Mutating a minibinder against S-adenosylmethionine decarboxylase

The binder covered a largely helical surface of S-adenosylmethionine decarboxylase proenzyme from Pseudomonadota, where small and medium nonpolar side chains lay among polar and charged ones. All structures and binding effects described here came from computation, and none was measured.

Target sequence: MNAPALPCPAVLGHHLLADLQGVASDLLADAALVERVLYQAAQAAGATVVDARFRHFGPGLGVTGVLLLKESHISIHTWPEYGFAAVDVFMCGAARPELAVEVMRAAFVPRTLTLRDQARGPAPG

Starting binder sequence: SKERRKEEFLDNFKELIELLAERAEEYKKDIDDGNEESREDYISFVEDAVEILKFFAKLFKKLFN

Here is the predicted structure of the unmutated complex.
Amino acid sequence: MNAPALPCPAVLGHHLLADLQGVASDLLADAALVERVLYQAAQAAGATVVDARFRHFGPGLGVTGVLLLKESHISIHTWPEYGFAAVDVFMCGAARPELAVEVMRAAFVPRTLTLRDQARGPAPG
Amino acid sequence: SKERRKEEFLDNFKELIELLAERAEEYKKDIDDGNEESREDYISFVEDAVEILKFFAKLFKKLFN
């Protein structure tokens, strides 16, 4: 039941999911550092920051945050107690989300980084 | 160890420098191909790349000095 199917646009965006393991706990508990790293990541990707919201759960504890971009968003949640950070980088247009991930790899120095790339766009019909 | 993390930081930083340079070359290629709109994007990207590299140099000193 639908309007005639329009030609499906190409992929509208890429959602990169990065799991950073083996990260030093003091980096993940440093809310100011976490926020600055995400700003640098957005700049490396060629994205424009329009807003941000970060929450630190207390000294030595994790940080959760999101950077709102013209090109979509970057989010992070850190678990210093596990040396682990979960990162979302969703970007459209000419932005290069892989460069954002590489900034975070360089800053957080994880022992391993697991990356998944999910193409996002409307389904046909 | 801390010494191993220092070495990994420097390796990752070197890789980041290379990736930023590759991106800058893409902008220059667009300009060379006649896309004049890319000139402003190129300069803006280079300015951002300089800030990123300065951030990482300061971060290294904070973490390992």

The binder's first helix ran from R5 to E26 along the target's V109, A106, R105, E102, L99 and R96. Its second helix laid I52, F55, F56, L59 and L63 across a patch that included the target's L27, L33, V37, Q40, A44 and A107. Each trial mutated the best binder so far, called the working design, and was compared with it.

Trial 1 combined F9Y and N12E in the first helix and ranked far worse. Y9 still touched the target's V109, but E12 lost the asparagine's hydrogen bond to the backbone of target R105 and put a negative charge near target E102. Both effects could have hurt, although the tyrosine's share was unknown.

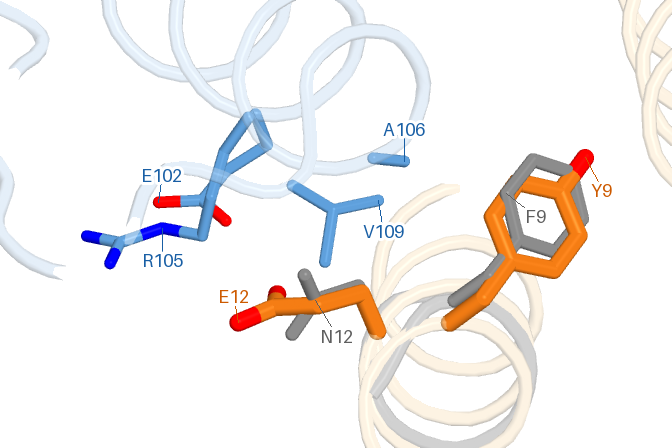
N12E and F9Y near target E102, R105, A106 and V109, with old side chains gray, new ones orange and target residues blue. Only one of the repeated predictions is pictured each time, with dashes for its possible hydrogen bonds; the text follows the consensus of the predictions, so the two can differ.

With R23Q, F55Y and L63R in trial 2, predicted affinity fell sharply. R23 had rested on target R96 and L99, F55 on R36, V37 and Q40, and L63 on L27. The variant could not be placed reliably, so added polarity at two nonpolar contacts was only a possible cause.

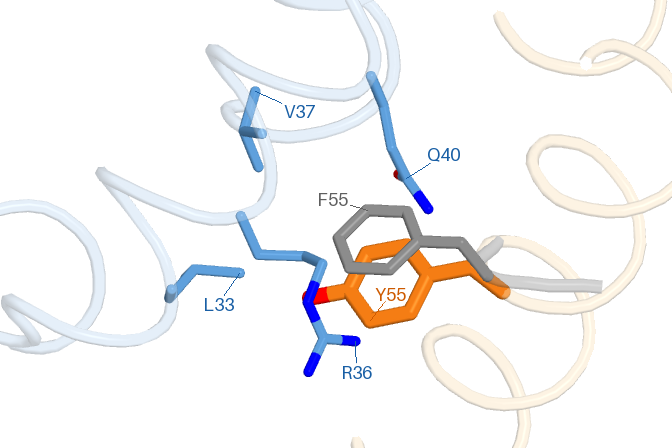
F55Y with target L33, R36, V37 and Q40.

Trial 3, L19H, ranked about level with the working design. The histidine gave up leucine's contact with target L99 and hydrogen-bonded to target E102, while the binder's R5 lost a backbone hydrogen bond. Gains and losses may have cancelled, and leucine stayed.

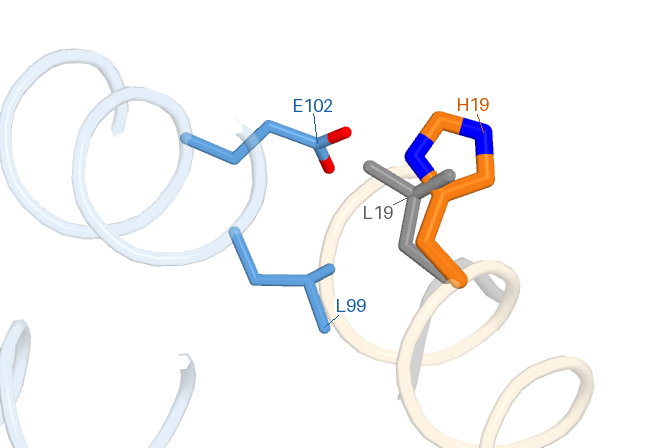
L19H beside target L99 and E102.

L16F, I52F and F55V, in trial 4, were predicted to weaken binding greatly. L16 had fitted against target E102 and V103, and I52 against Q43 and A44. Two new rings may have crowded these sites while valine underfilled position 55, but no dependable structure emerged to show it.

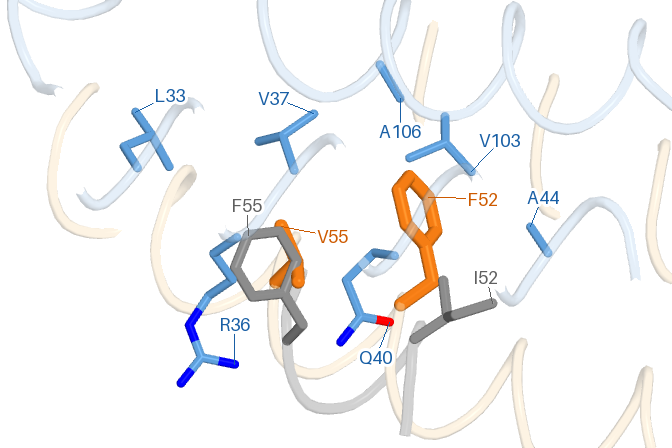
I52F and F55V among target L33, R36, V37, Q40, A44, V103 and A106.

Trial 5 paired F55L with L59I and was far inferior by the score. The binding geometry became uncertain. Both replacements were nonpolar, which suggested that shape mattered where F55 met target V37 and L59 met target L33 and A107.

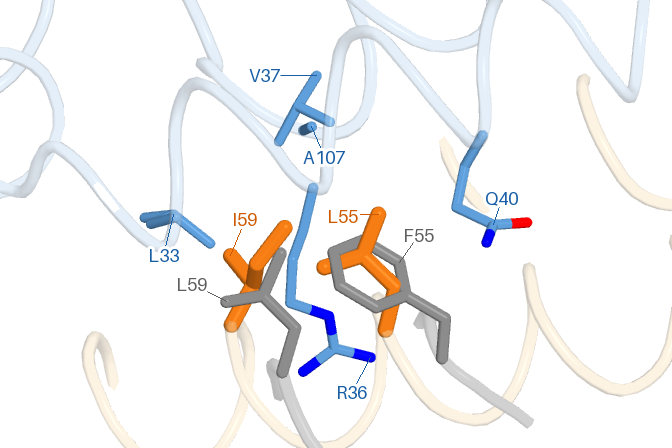
F55L and L59I with target L33, R36, V37, Q40 and A107.

In trial 6, R4L and L63I ranked much worse. L4 made no lasting contact, though it removed a positive charge near target R111, and I63 still touched target L27. The binder's R5 slipped off target A24, but these small changes hardly explained so large a drop.

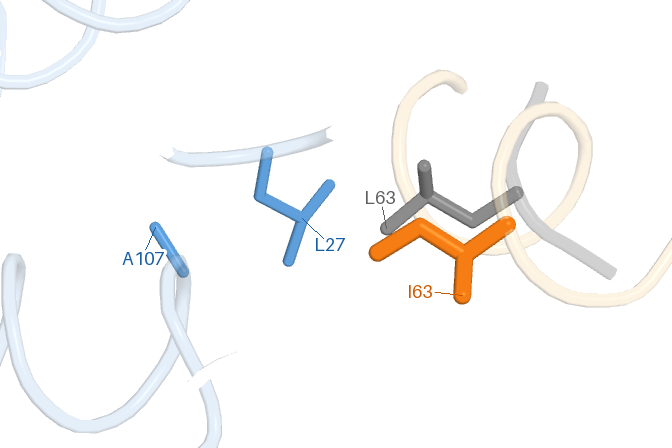
L63I beside target L27 and A107.

Predicted affinity fell steeply in trial 7, with R5Y, L19V and F55I. R5 had hydrogen-bonded to the backbone of target G22 and V109, an arrangement tyrosine could hardly copy, and the other two side chains shrank. Without a trustworthy model of the complex, the causes remained unresolved.

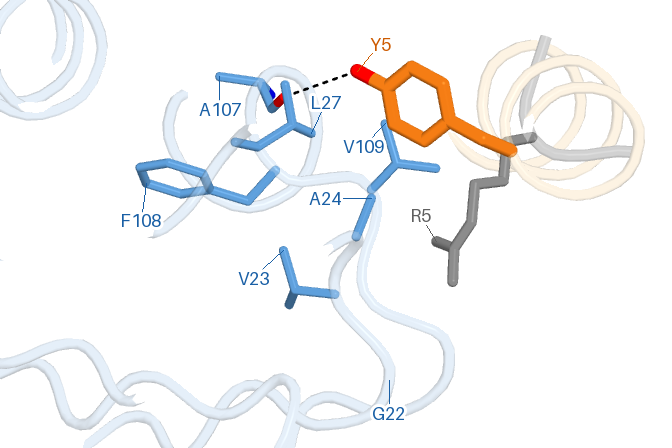
R5Y near target G22, V23, A24, L27, A107, F108 and V109.

Trial 8 introduced R5W, L16N and E51T, and ranked far worse. E51 had only grazed target Q40, so removing R5's guanidinium group or putting a polar amide against target V103 seemed likelier causes. This variant also lacked a reliable placement.

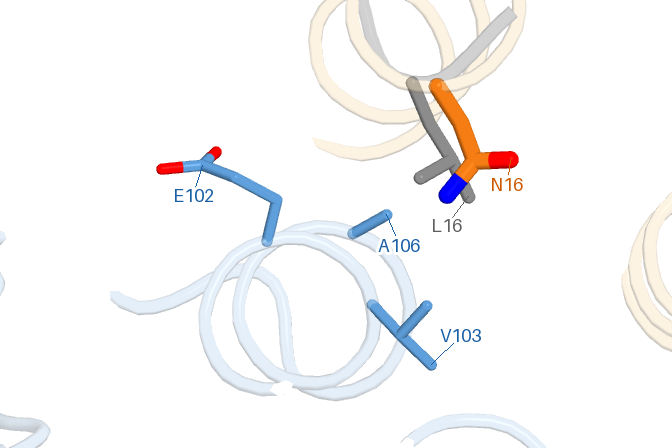
L16N with target E102, V103 and A106, the variant overlaid on the earlier design's pose.

L19Y with E51R, trial 9, was predicted to weaken binding severely. Both side chains grew, one beside target L99 and E102 and the other near Q40. Crowding was conceivable, but the new contacts could not be established.

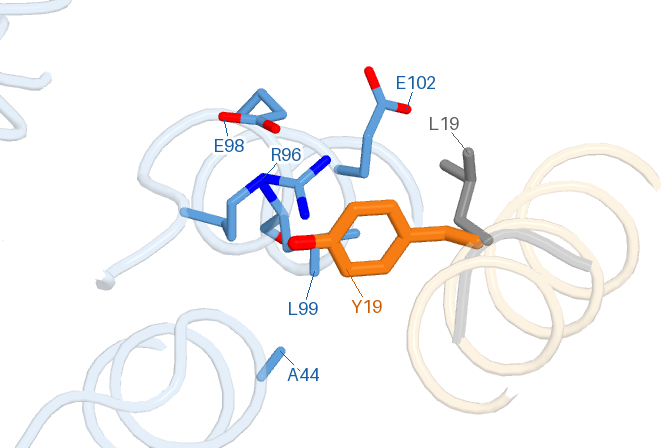
L19Y with target A44, R96, E98, L99 and E102, the variant overlaid on the earlier design's pose.

Trial 10, L19K, ranked better and became the working design. Lysine lay against target L99 and E102, just as leucine had. Its carbon chain could preserve the packing while its positive tip complemented the glutamate, but no salt bridge appeared, so this remained an inference.

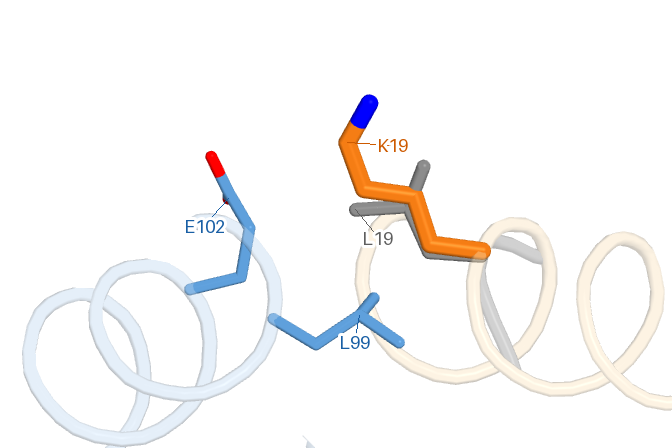
L19K beside target L99 and E102.

D48N and E51S left predicted affinity essentially unchanged in trial 11 and were not kept. N48 touched target Q43 as aspartate had, and S51 only brushed Q40 and Q43. Neither negative charge seemed necessary beside these neutral amides.

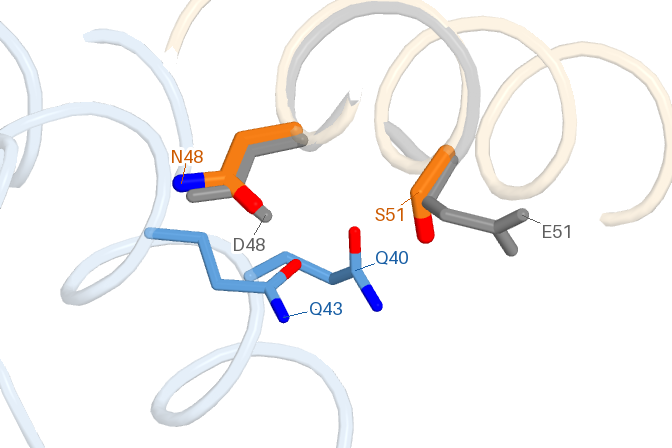
D48N and E51S with target Q40 and Q43.

Trial 12 tested E51S alone, which tied roughly with the working design and was set aside. Serine again skimmed target Q40 and Q43, consistent with a position contributing little.

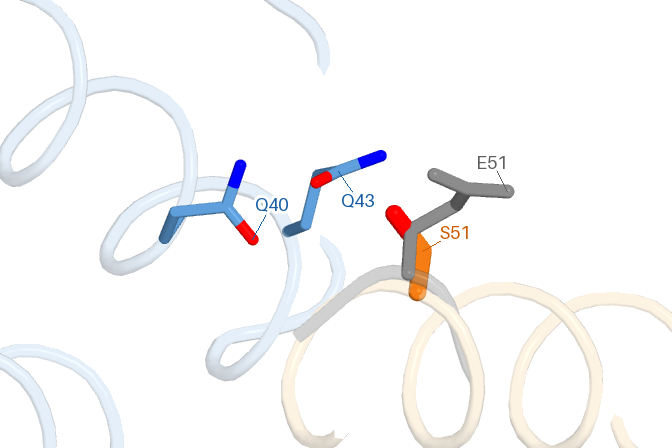
E51S near target Q40 and Q43.

Trial 13, with N12V, D48L and L59V, was greatly inferior by the score. Valine could not supply N12's hydrogen bond to target R105, leucine put a nonpolar group by target Q43, and V59 offered less reach toward target L33 and A107. No credible complex was available to test these explanations.

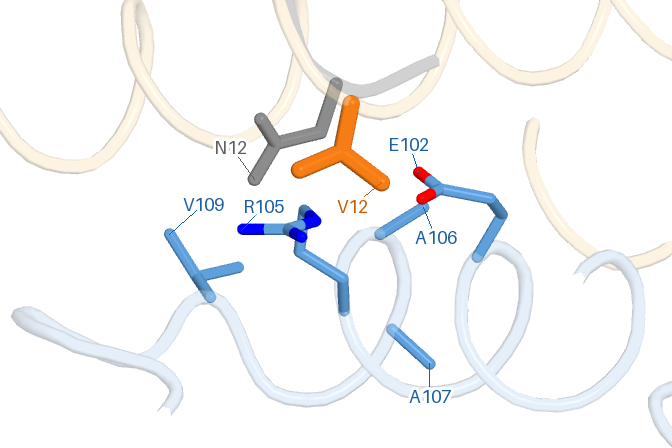
N12V with target E102, R105, A106, A107 and V109, the variant overlaid on the earlier design's pose.

R5K and N12D ranked far worse in trial 14. K5 scarcely reached target V109, losing arginine's hydrogen bonds to the G22 and V109 backbone. D12 stayed against target R105 and A106 but lost its hydrogen bond too. Ionized aspartate cannot donate one, so keeping a similar size or charge apparently did not preserve these interactions.

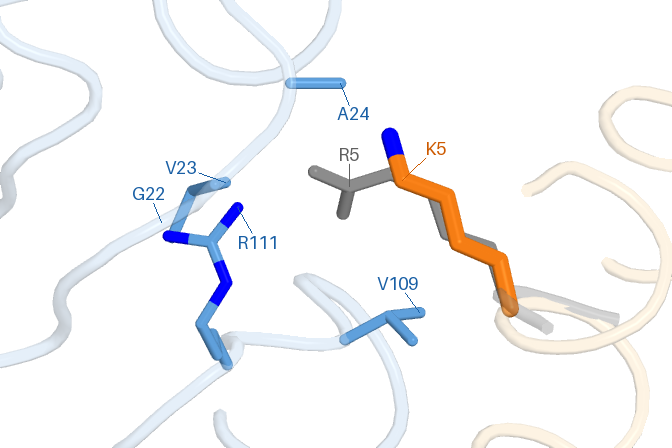
R5K near target G22, V23, A24, V109 and R111.

In trial 15, E8R and E51S raised predicted affinity, and both entered the working design. Since E51S alone had been neutral, E8R was the likely source. R8 lightly touched target V109 and P110, as glutamate had, and also reached R111. These faint contacts, one with a like charge, did not explain the gain.

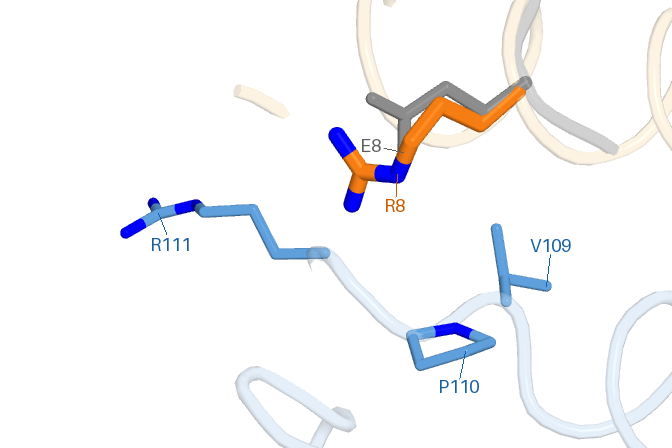
E8R with target V109, P110 and R111.

Trial 16, R8A with F55L, was predicted to weaken binding greatly. A8 retained only a glancing contact with target V109. F55 by then spanned target L33, R36, V37 and Q40, whereas leucine reached only the latter two. Either loss of coverage could have contributed.

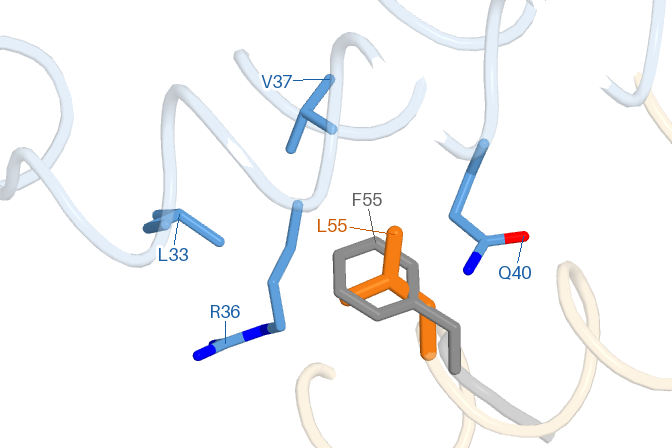
F55L against target L33, R36, V37 and Q40.

With K19R and E26I, trial 17 ranked much worse. R19 gained a salt bridge to target E102, but I26 abandoned the one to target R96, and the binder's R23 and I52 lost packing. The new ion pair evidently did not offset the other changes.

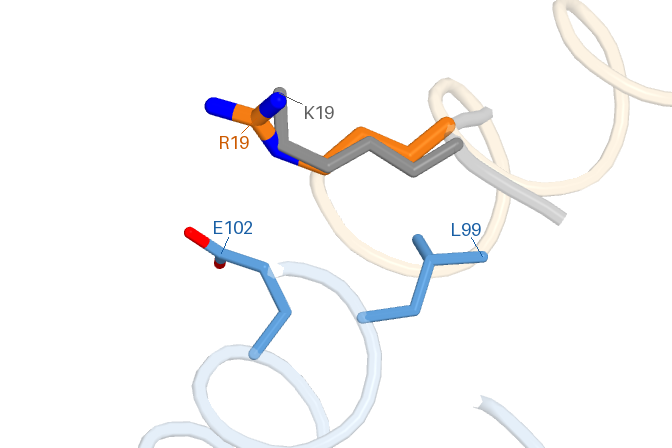
K19R beside target L99 and E102.

Trial 18 brought E15R, I52A and F56L, which together were superior by the score and were carried forward. R15 replaced repulsion from target E102 with a salt bridge, despite lying near target R105. A52 shed isoleucine's packing but made a backbone hydrogen bond to target Q40, and L56 kept target A106 and A107 while losing V103. The binder's F9, L20 and R23 gained contacts, whereas K19 lost its packing and K62 its salt bridge to target D30. Smaller side chains may have let the helices settle differently, but no mutation could be credited separately.

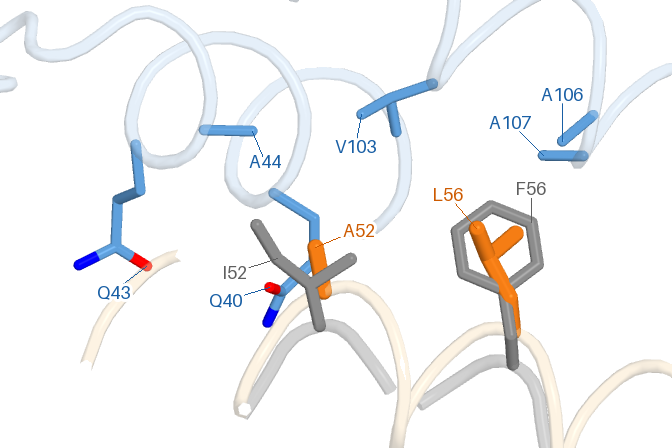
F56L and I52A among target Q40, Q43, A44, V103, A106 and A107.

Predicted affinity fell with N12F in trial 19. The ring kept contact with target R105 and A106 and added V109, but lost the hydrogen bond to the R105 backbone. Every replacement of N12 had removed the amide and accompanied a drop, and this single mutation best suggested that extra packing could not substitute for it.

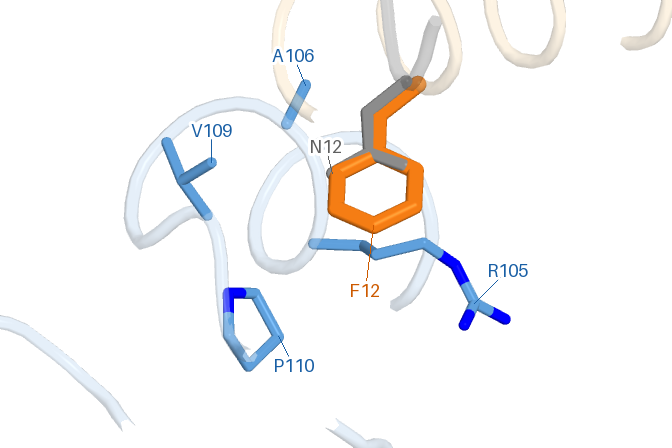
N12F with target R105, A106, V109 and P110.

The best design was therefore that of trial 18, carrying E8R, E15R, L19K, E51S, I52A and F56L. It ranked far better than the start, and its interface was modelled with confidence.

Final binder sequence: SKERRKERFLDNFKRLIEKLAERAEEYKKDIDDGNEESREDYISFVEDAVSALKFLAKLFKKLFN

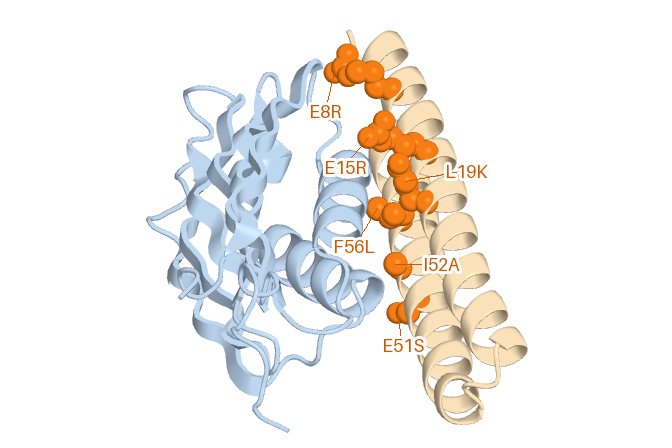
The whole final complex, with the target pale blue, the binder pale orange and side chains that differ from the start as orange spheres.

On the first helix, the predictions favored asparagine at position 12 to hydrogen-bond to the target's R105 backbone, positive residues at 15 and 19 near target E102, and glutamate at 26 opposite target R96. They also favored arginine at 8, which in the final model bonded to the backbone of target P110. Binder F9, L16 and L20 supplied nonpolar packing, and R23 reached the backbone of target A94.

On the second helix, they favored phenylalanine at 55 across target L33 to Q40, with leucines at 59 and 63 covering target L33, A107 and L27. Alanine at 52 and leucine at 56 suited the alanine-rich surface in combination with R15, while 48 and 51 tolerated neutral polar residues. The predictions argued against losing N12's amide, adding negative charge near target E102, and replacing R5, F55 or L59, although those three were only ever mutated alongside other positions.